# A helical minibinder against the loops of Cystatin-F

The surface of Cystatin-F covered by this minibinder is made of three neighbouring segments: a loop carrying a proline, a glycine and a phenylalanine, a lysine-bearing loop between two strands, and a short helical stretch with a tryptophan. All structures and binding effects described here come from computation, and none is an experimental measurement.

The target sequence is: MRAAGTLLAFCCLVLSTTGGPSPDTCSQDLNSRVKPGFPKTIKTNDPGVLQAARYSVEKFNNCTNDMFLFKESRITRALVQIVKGLKYMLEVEIGRTTCKKNQHLRLDDCDFQTNHTLKQTLSCYSEVWVVPWLQHFEVPVLRCH

The 63-residue starting binder is: SKELEAREMAQILELMKQDIEDTKRNNPEKVRKDPEFRERLKEMKIEYLDFLKLYLQFVKENQ

Backbone model:
């Protein structure tokens, strides 16, 4: 059993207001320096894609200051590129849940909001780089609207 | 464990090799007529060889 990526990358503790993540830590789109390999379509239900979507929303939650946790709701498109590791490029929808951020709740156990005034869905583009032999991942690109 | 890490590296190496082969197989016209495409394939092969060297060094150091 591969150890799950246990690196909790808390890069967003300086979020201060209703704005998005800080450009210096959480919102900066890093250069996609991967040239070799050609991105190819991958099924949106692929286990690696599902995990990459979870990594993406975990970064969103760490880099924003909403009262509730967001959770991935639908993966609409996925590409993978073979590099020194796997680079996923995802179009994913995330939705606000009923789980409050400060209560150490697992996203697996969180249900989406049904209250009309609290429901929110965002459309996101993310790039997730997974390095399996180091049990490491990064989310260098995350843009949600 | 070091054995799991080596297995993961070997799986990535196989994926890189397969990616090169699939890319050539699926694009015979570009291989023949597109110099930029051929250069990119060469870059993929270089990356494969570089990672293979890293893998072999990792295996050697962890025996």
């Amino acid at each position: 059993m591969r150890a799950a990526g246990t690196l909790l990358a808390f890069c967003c503790l300086v979020l201060s207001t209703t704005g998005g993540p800080s450009p210096d830590t959480c919102s900066q789109d890093l250069n996609s320096r991967v040239k070799p390999g050609f991105p190819k379509t991958i099924k949106t239900n692929d286990p690696g894609v599902l995990q990459a979507a979870r990594y993406s929303v975990e970064k969103f939650n760490n880099c924003t200051n909403d009262m509730f946790l967001f959770k991935e709701s639908r993966i609409t498109r996925a590409l993978v590129q073979i590099v020194k590791g796997l680079k996923y490029m995802l179009e994913v929808e995330i939705g606000r849940t009923t789980c409050k951020k400060n209560q150490h709740l697992r996203l697996d156990d969180c249900d989406f909001q049904t209250n009309h005034t609290l429901k929110q869905t965002l459309s996101c583009y993310s790039e997730v780089w997974v390095v399996p032999w180091l049990q490491h991942f990064e989310v260098p690109v995350l843009r949600c609207h | 464990s070091k054995e799991l890490e080596a297995r993961e590296m070997a799986q990535i190496l196989e994926l890189m090799k397969q990616d090169i082969e699939d890319t050539k197989r699926n694009n015979p016209e570009k291989v023949r007529k597109d110099p930029e495409f051929r250069e990119r394939l060469k870059e993929m092969k270089i990356e494969y060889l570089d990672f293979l060297k890293l893998y072999l060094q990792f295996v050697k150091e962890n025996q």

Helix 1 of the binder runs from target Trp133 past Gly85 and Ile82 to Phe38. Helix 3 runs back from target Phe38 past Pro36 to Lys84 and Trp133. Every swap is made in the binder, and each variant is built on and compared with the template, meaning the best design so far.

## The target's Lys84 loop

The Glu47Tyr variant is compared with the starting template, and its predicted binding is worse. Binder Glu47 rests against target Pro36 and forms a salt bridge with target Lys84. The variant yields no reliable model of the complex, so the loss of that charge pair is only a likely explanation.

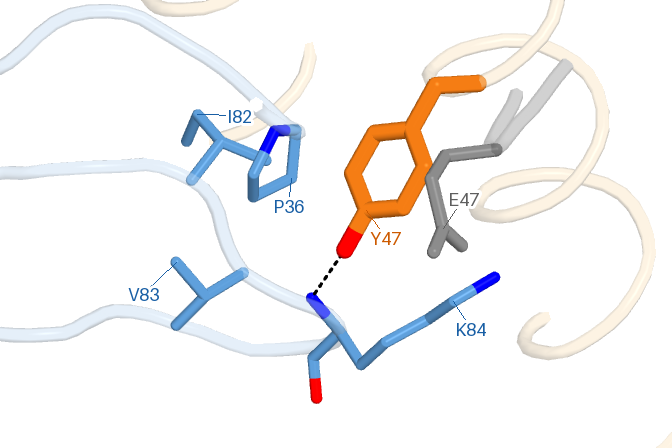
Glu47Tyr, with the old side chain in gray, the new one in orange, and target Pro36, Ile82, Val83 and Lys84 in blue. Dashes in these pictures mark polar contacts in a single prediction; the text follows the consensus of the predictions, so the two can differ.

After Phe51Tyr, the binder is expected to hold the target more loosely than the template does. Binder Phe51 lies against target Lys84 and Trp133. An added hydroxyl may be awkward to bury there, although the variant cannot be placed on the target with confidence.

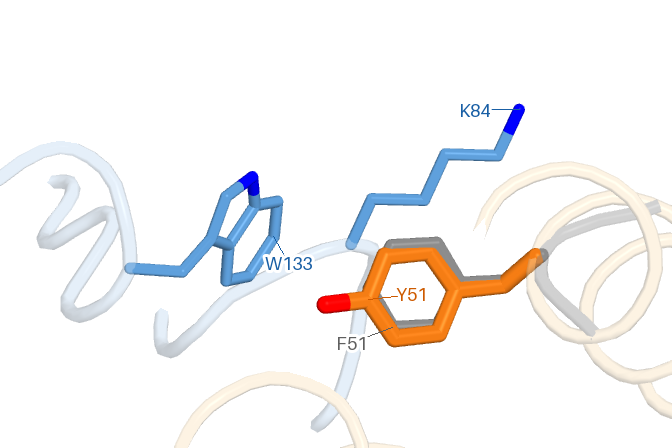
Phe51Tyr beside target Lys84 and Trp133, with the variant laid onto the earlier design's pose.

With Ile12His, predicted binding is greatly enhanced, and the variant becomes the template. In helix 1, the isoleucine makes only nonpolar contact with target Gly85, Leu86 and Trp133. Histidine stays against Gly85 and Trp133 and adds hydrogen bonds to the target backbone at Val83 and Gly85. The gain probably arises because its compact ring can both pack and satisfy the loop's exposed polar groups.

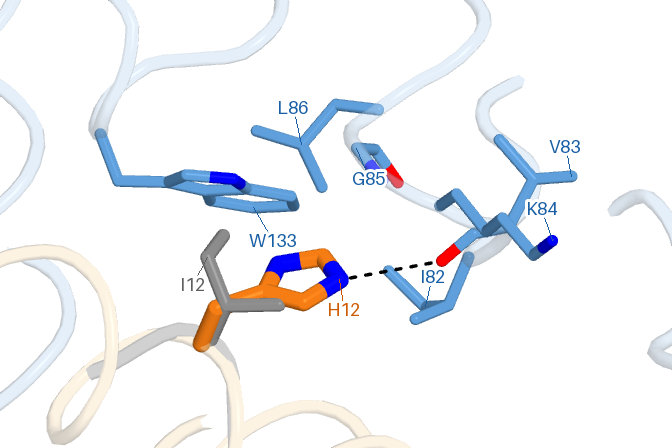
Ile12His among target Val83, Gly85, Leu86 and Trp133, with the old binder laid onto the new pose.

## The target's strands and aromatic side chains

For Leu4Trp, modelled binding stays about the same, and the template is retained. Binder Leu4, near the start of helix 1, only grazes target Gln135, whereas tryptophan settles against it. More contact with this peripheral polar residue seems to be worth little.

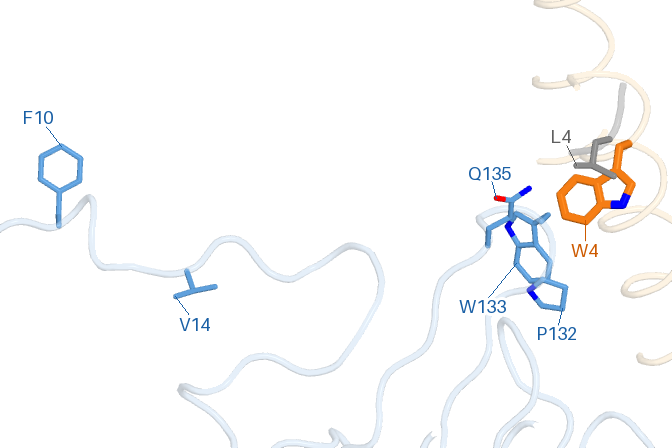
Leu4Trp near target Pro132, Trp133 and Gln135.

Set against the template, the Met16Gly variant is predicted to bind far worse. Binder Met16 leans on target Ile82, and no dependable pose emerges for the variant. Glycine removes a hydrophobic side chain and tends to destabilise helices, and either effect could contribute.

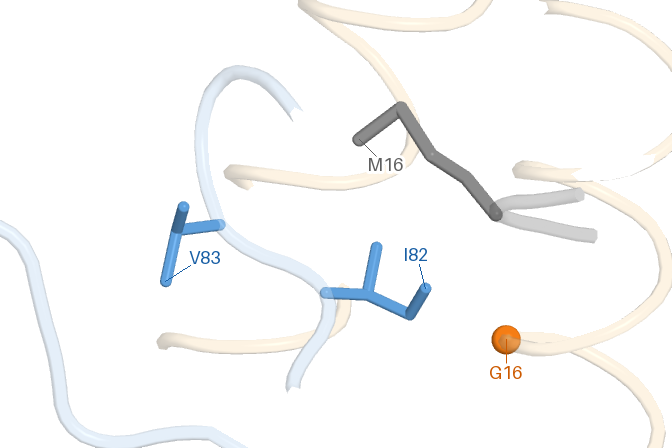
Met16Gly opposite target Ile82 and Val83.

After Phe51Trp, the modelled hold on the target is much looser than the template's. Both rings contact target Trp133, and binder Glu47 even gains contact with target Lys84, so the contacts do not explain the loss. The indole may simply be too bulky for this site.

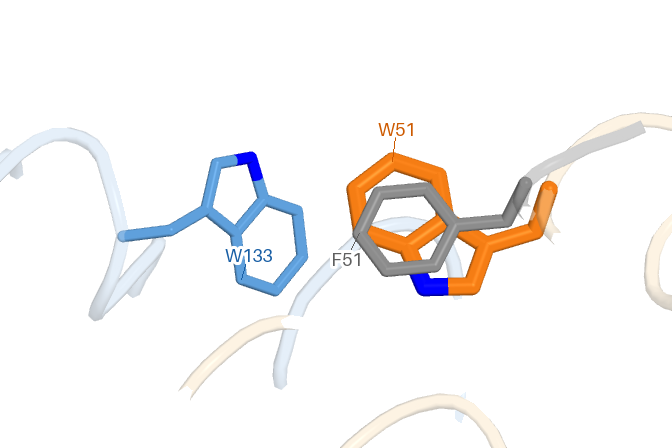
Phe51Trp next to target Trp133.

With Leu4Asp, Gln18Ala and Phe37Trp together, predicted binding is diminished. Binder position 4 loses its faint touch on target Gln135, position 18 has no lasting contact before or after, and position 37 stays against target Phe38. A new salt bridge between binder Asp22 and target Lys40 is apparently insufficient compensation, and the loss cannot be assigned to any one swap.

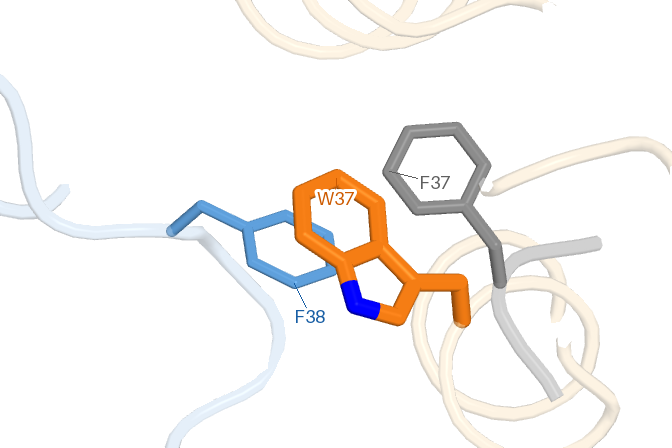
Phe37Trp beside target Phe38.

For Glu8His, computed binding is essentially unchanged, so the swap is not carried forward. Both side chains lie against target Pro132 and Trp133, and histidine adds a hydrogen bond to the Pro132 backbone. At the edge of an interface, such a bond may do little more than replace one with water.

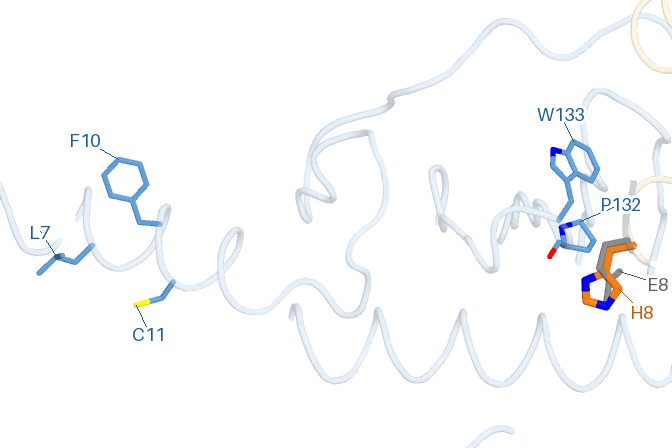
Glu8His with target Pro132 and Trp133.

## Binder helix 3 opposite target Lys84

The Leu54Glu variant is predicted to bind better than the template and replaces it. Leucine makes no stable contact with the target, whereas glutamate forms a salt bridge with target Lys84, the probable source of the gain. Elsewhere, binder His12, Leu15 and Glu47 gain contact with target Leu86, Ile82 and Val83 respectively, while binder Glu8 leaves target Pro132.

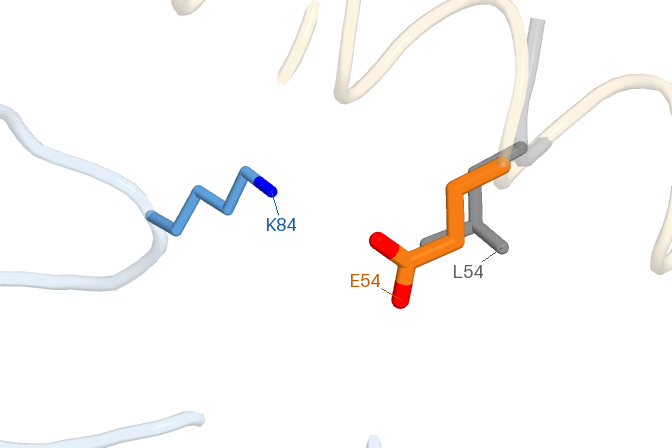
Leu54Glu facing target Lys84.

After Glu47Pro, the binder is expected to grip far more loosely than the new template. The glutamate lies across target Pro36, Val83 and Lys84, but proline merely brushes Pro36, and binder Leu15 loses target Ile82. Lacking an amide hydrogen, proline probably also distorts helix 3.

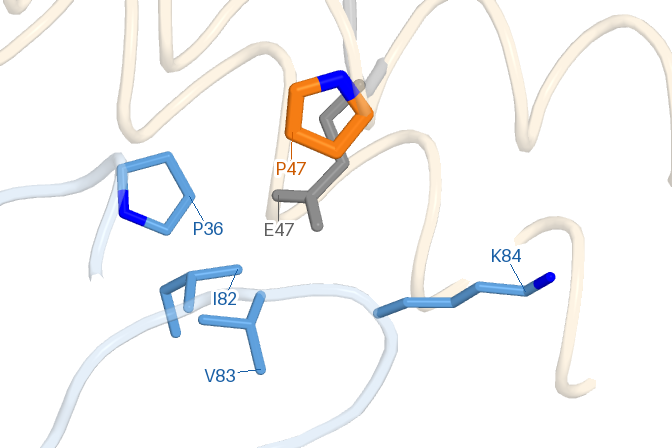
Glu47Pro near target Pro36, Val83 and Lys84.

With Asp19Pro, Phe51Met and Glu54Gly combined, predicted binding is sharply diminished. In the template, binder Asp19 meets target Ile82, binder Phe51 meets target Lys84 and Trp133, and binder Glu54 pairs with that lysine. The variant has no trustworthy pose. It gives up an aromatic ring and a salt bridge and puts helix-disrupting residues into both contacting helices, but these effects cannot be separated.

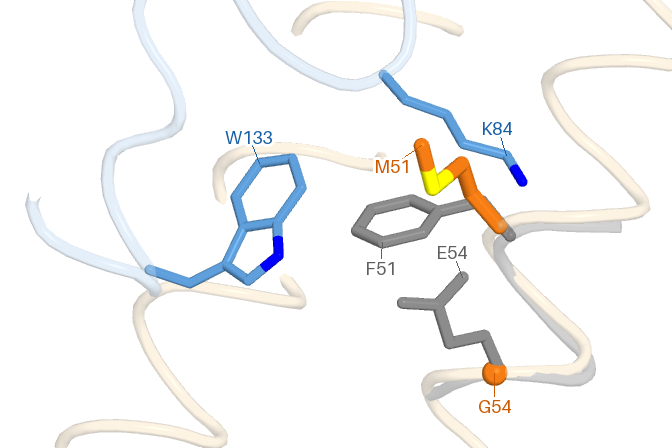
Phe51Met and Glu54Gly beside target Lys84 and Trp133, with the variant laid onto the earlier design's pose.

## Binder helix 1 opposite target Trp133

For His12Tyr, modelled binding deteriorates relative to the template. Tyrosine keeps the histidine's packing partners and adds target Ile82 and Lys84, but its hydrogen bonds go to the backbone of Lys84 and Gly85, leaving out Val83. Among other rearrangements, binder Leu15 and Met16 lose target Ile82. The longer side chain thus touches more of the loop while apparently fitting it less well.

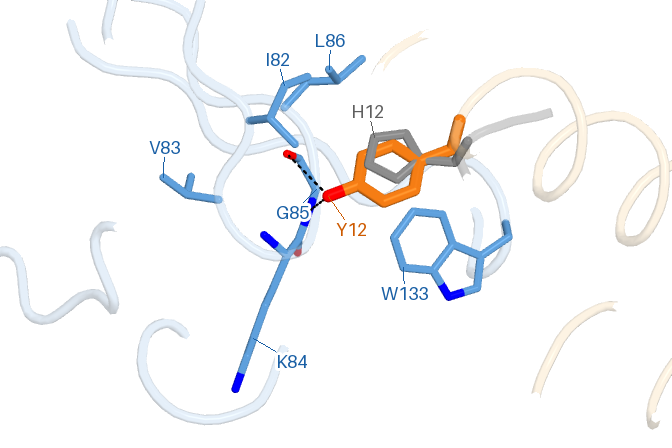
His12Tyr against target Ile82 to Leu86 and Trp133.

Compared with the template, the Met9His variant has worse predicted binding. Both residues contact target Trp133, so the contacts alone offer no reason. A flexible, nonpolar methionine may mould to the indole better than a polar ring does.

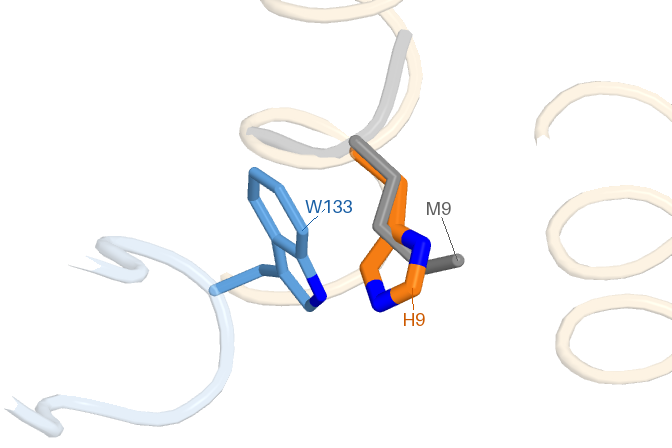
Met9His beside target Trp133.

After Met9Trp, the computed hold is looser than the template's. Tryptophan keeps the contact with target Trp133 and reaches target Leu134, while binder Met16 gains target Val83 and binder Leu15 loses target Ile82. Since both rings tried at position 9 fare worse, flexibility may matter more here than contact area.

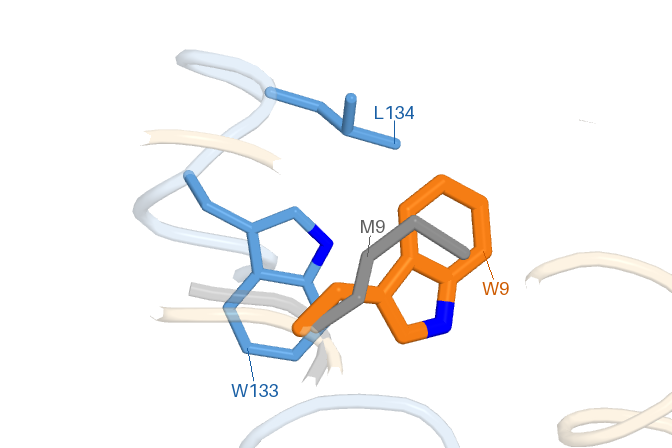
Met9Trp with target Trp133 and Leu134.

## Across the target from Phe38 to Trp133

With Glu5Arg, Glu8Leu and Met44Arg together, predicted binding is enhanced, and all three pass into the template. Binder Arg5 lies against target Trp133, which the glutamate hardly reaches, and binder Leu8 keeps its position's contact with the same ring. In helix 3, Met44 covers target Pro36, Gly37 and Phe38. The arginine replacing it contacts target Phe38 and Val83 and donates hydrogen bonds to the backbone of Pro36 and Ile82, bridging two target segments.

Binder Leu41 also gains target Phe38, while binder Met16 loses target Ile82 and binder Glu43 and Glu47 lose target Pro36. Both the backbone bridge and a cation beside the indole are plausible benefits, but neither can be credited alone.

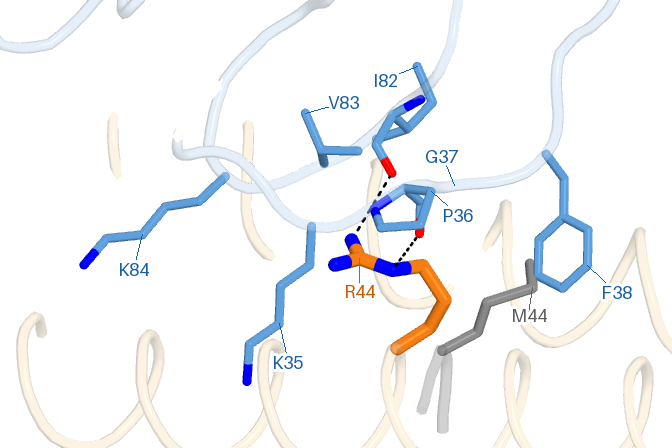
Met44Arg among target Pro36, Gly37, Phe38, Ile82 and Val83.

For Glu47Tyr, now made on this template, predicted binding deteriorates severely. The glutamate rests on target Lys84, which tyrosine scarcely touches, and binder Arg44 loses target Val83. As with the earlier swaps at this position, the result suggests that a helix-compatible acid suits the lysine's surroundings.

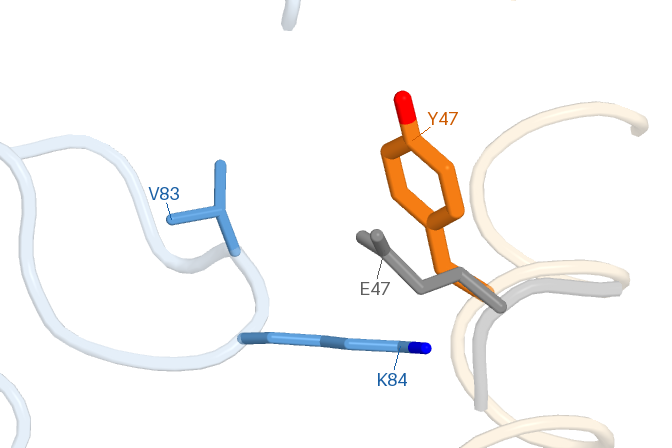
Glu47Tyr near target Val83 and Lys84.

The Arg40His variant, weighed against the template, is predicted to bind worse. Binder Arg40 contacts target Pro36 and Phe38 and forms a hydrogen bond to the Gly37 backbone. Histidine retains only Phe38, probably because it is too short to reach the backbone, and binder Arg44 again loses target Val83.

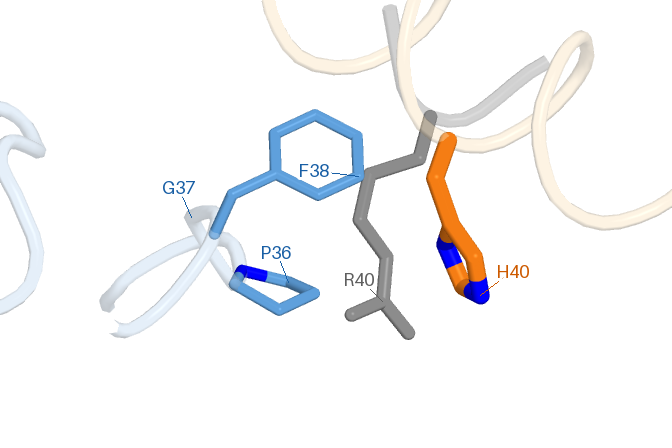
Arg40His beside target Pro36, Gly37 and Phe38.

After Arg5Gln, the binder is expected to hold on far more loosely than the template does. Glutamine still contacts target Trp133, but the binder shifts on the target. Although binder Met16 regains target Ile82, binder Arg40 and Arg44 lose their hydrogen bonds to target Gly37 and Pro36 respectively, and Arg44 leaves target Val83. A cation–π interaction at position 5 may therefore help to position the whole binder.

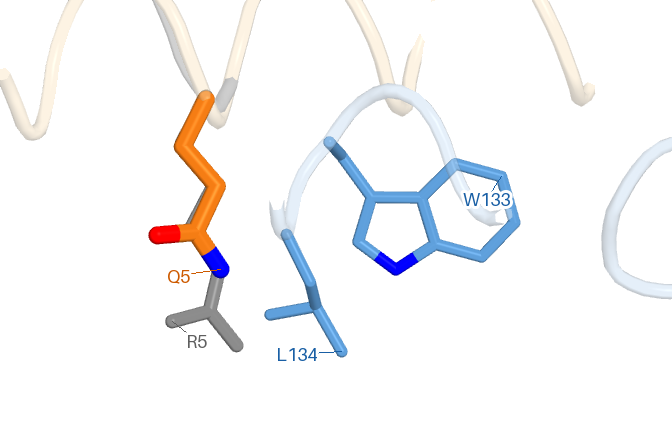
Arg5Gln with target Trp133 and Leu134.

With Asp19Gln, modelled binding is diminished. Glutamine keeps the contact with target Ile82 and adds a hydrogen bond to its backbone. Binder Met16 also regains that isoleucine, and binder Glu47 bonds to the backbone of target Lys84. Only the contact between binder Arg44 and target Val83 is lost, so the contacts do not readily account for the outcome.

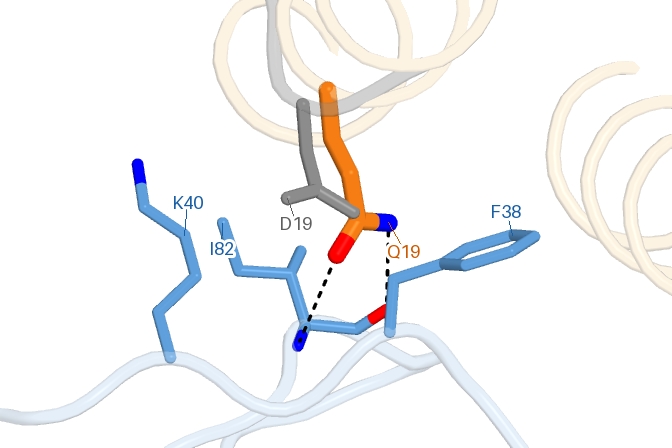
Asp19Gln near target Phe38, Lys40 and Ile82.

## The interface as a whole

The best design of the series carries Glu5Arg, Glu8Leu, Ile12His, Met44Arg and Leu54Glu. It is predicted to bind far better than the starting binder, and its interface is modelled with confidence.

Its sequence is: SKELRARLMAQHLELMKQDIEDTKRNNPEKVRKDPEFRERLKERKIEYLDFLKEYLQFVKENQ

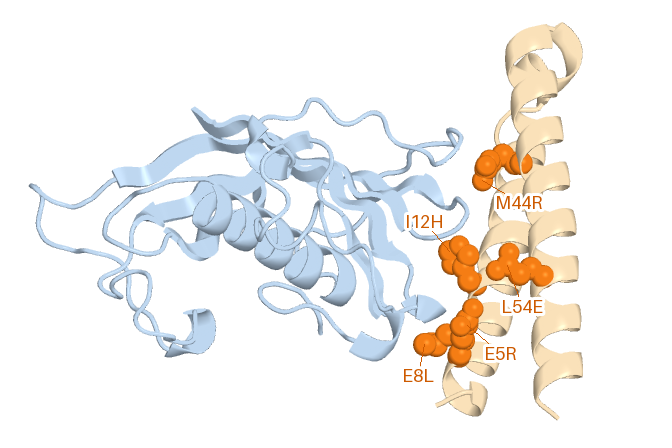
The whole final complex, with the target in pale blue, the binder in pale orange and the side chains that differ from the start as orange spheres.

The predictions favor a binder that pairs with the target's exposed backbone while covering its aromatic side chains. The clearest preference is for histidine at binder position 12, bonded to target Val83 and Gly85. Long hydrogen-bond donors, Arg40 and Arg44, reach the backbone of the target's Phe38 loop, with binder Thr23, Phe37 and Leu41 against its ring. Around target Trp133, the favored binder residues are arginine at 5, flexible methionine at 9 and phenylalanine at 51, while acids at 47 and 54 suit target Lys84. Binder Leu8 and Arg44 are supported only as part of a combined change.

The predictions disfavor rings at binder positions 9 and 47, larger rings at 12 and 51, glutamine at 5 or 19, histidine at 40, and glycine or proline within the contacting helices. Extra contact at positions 4 and 8 brings no clear predicted benefit.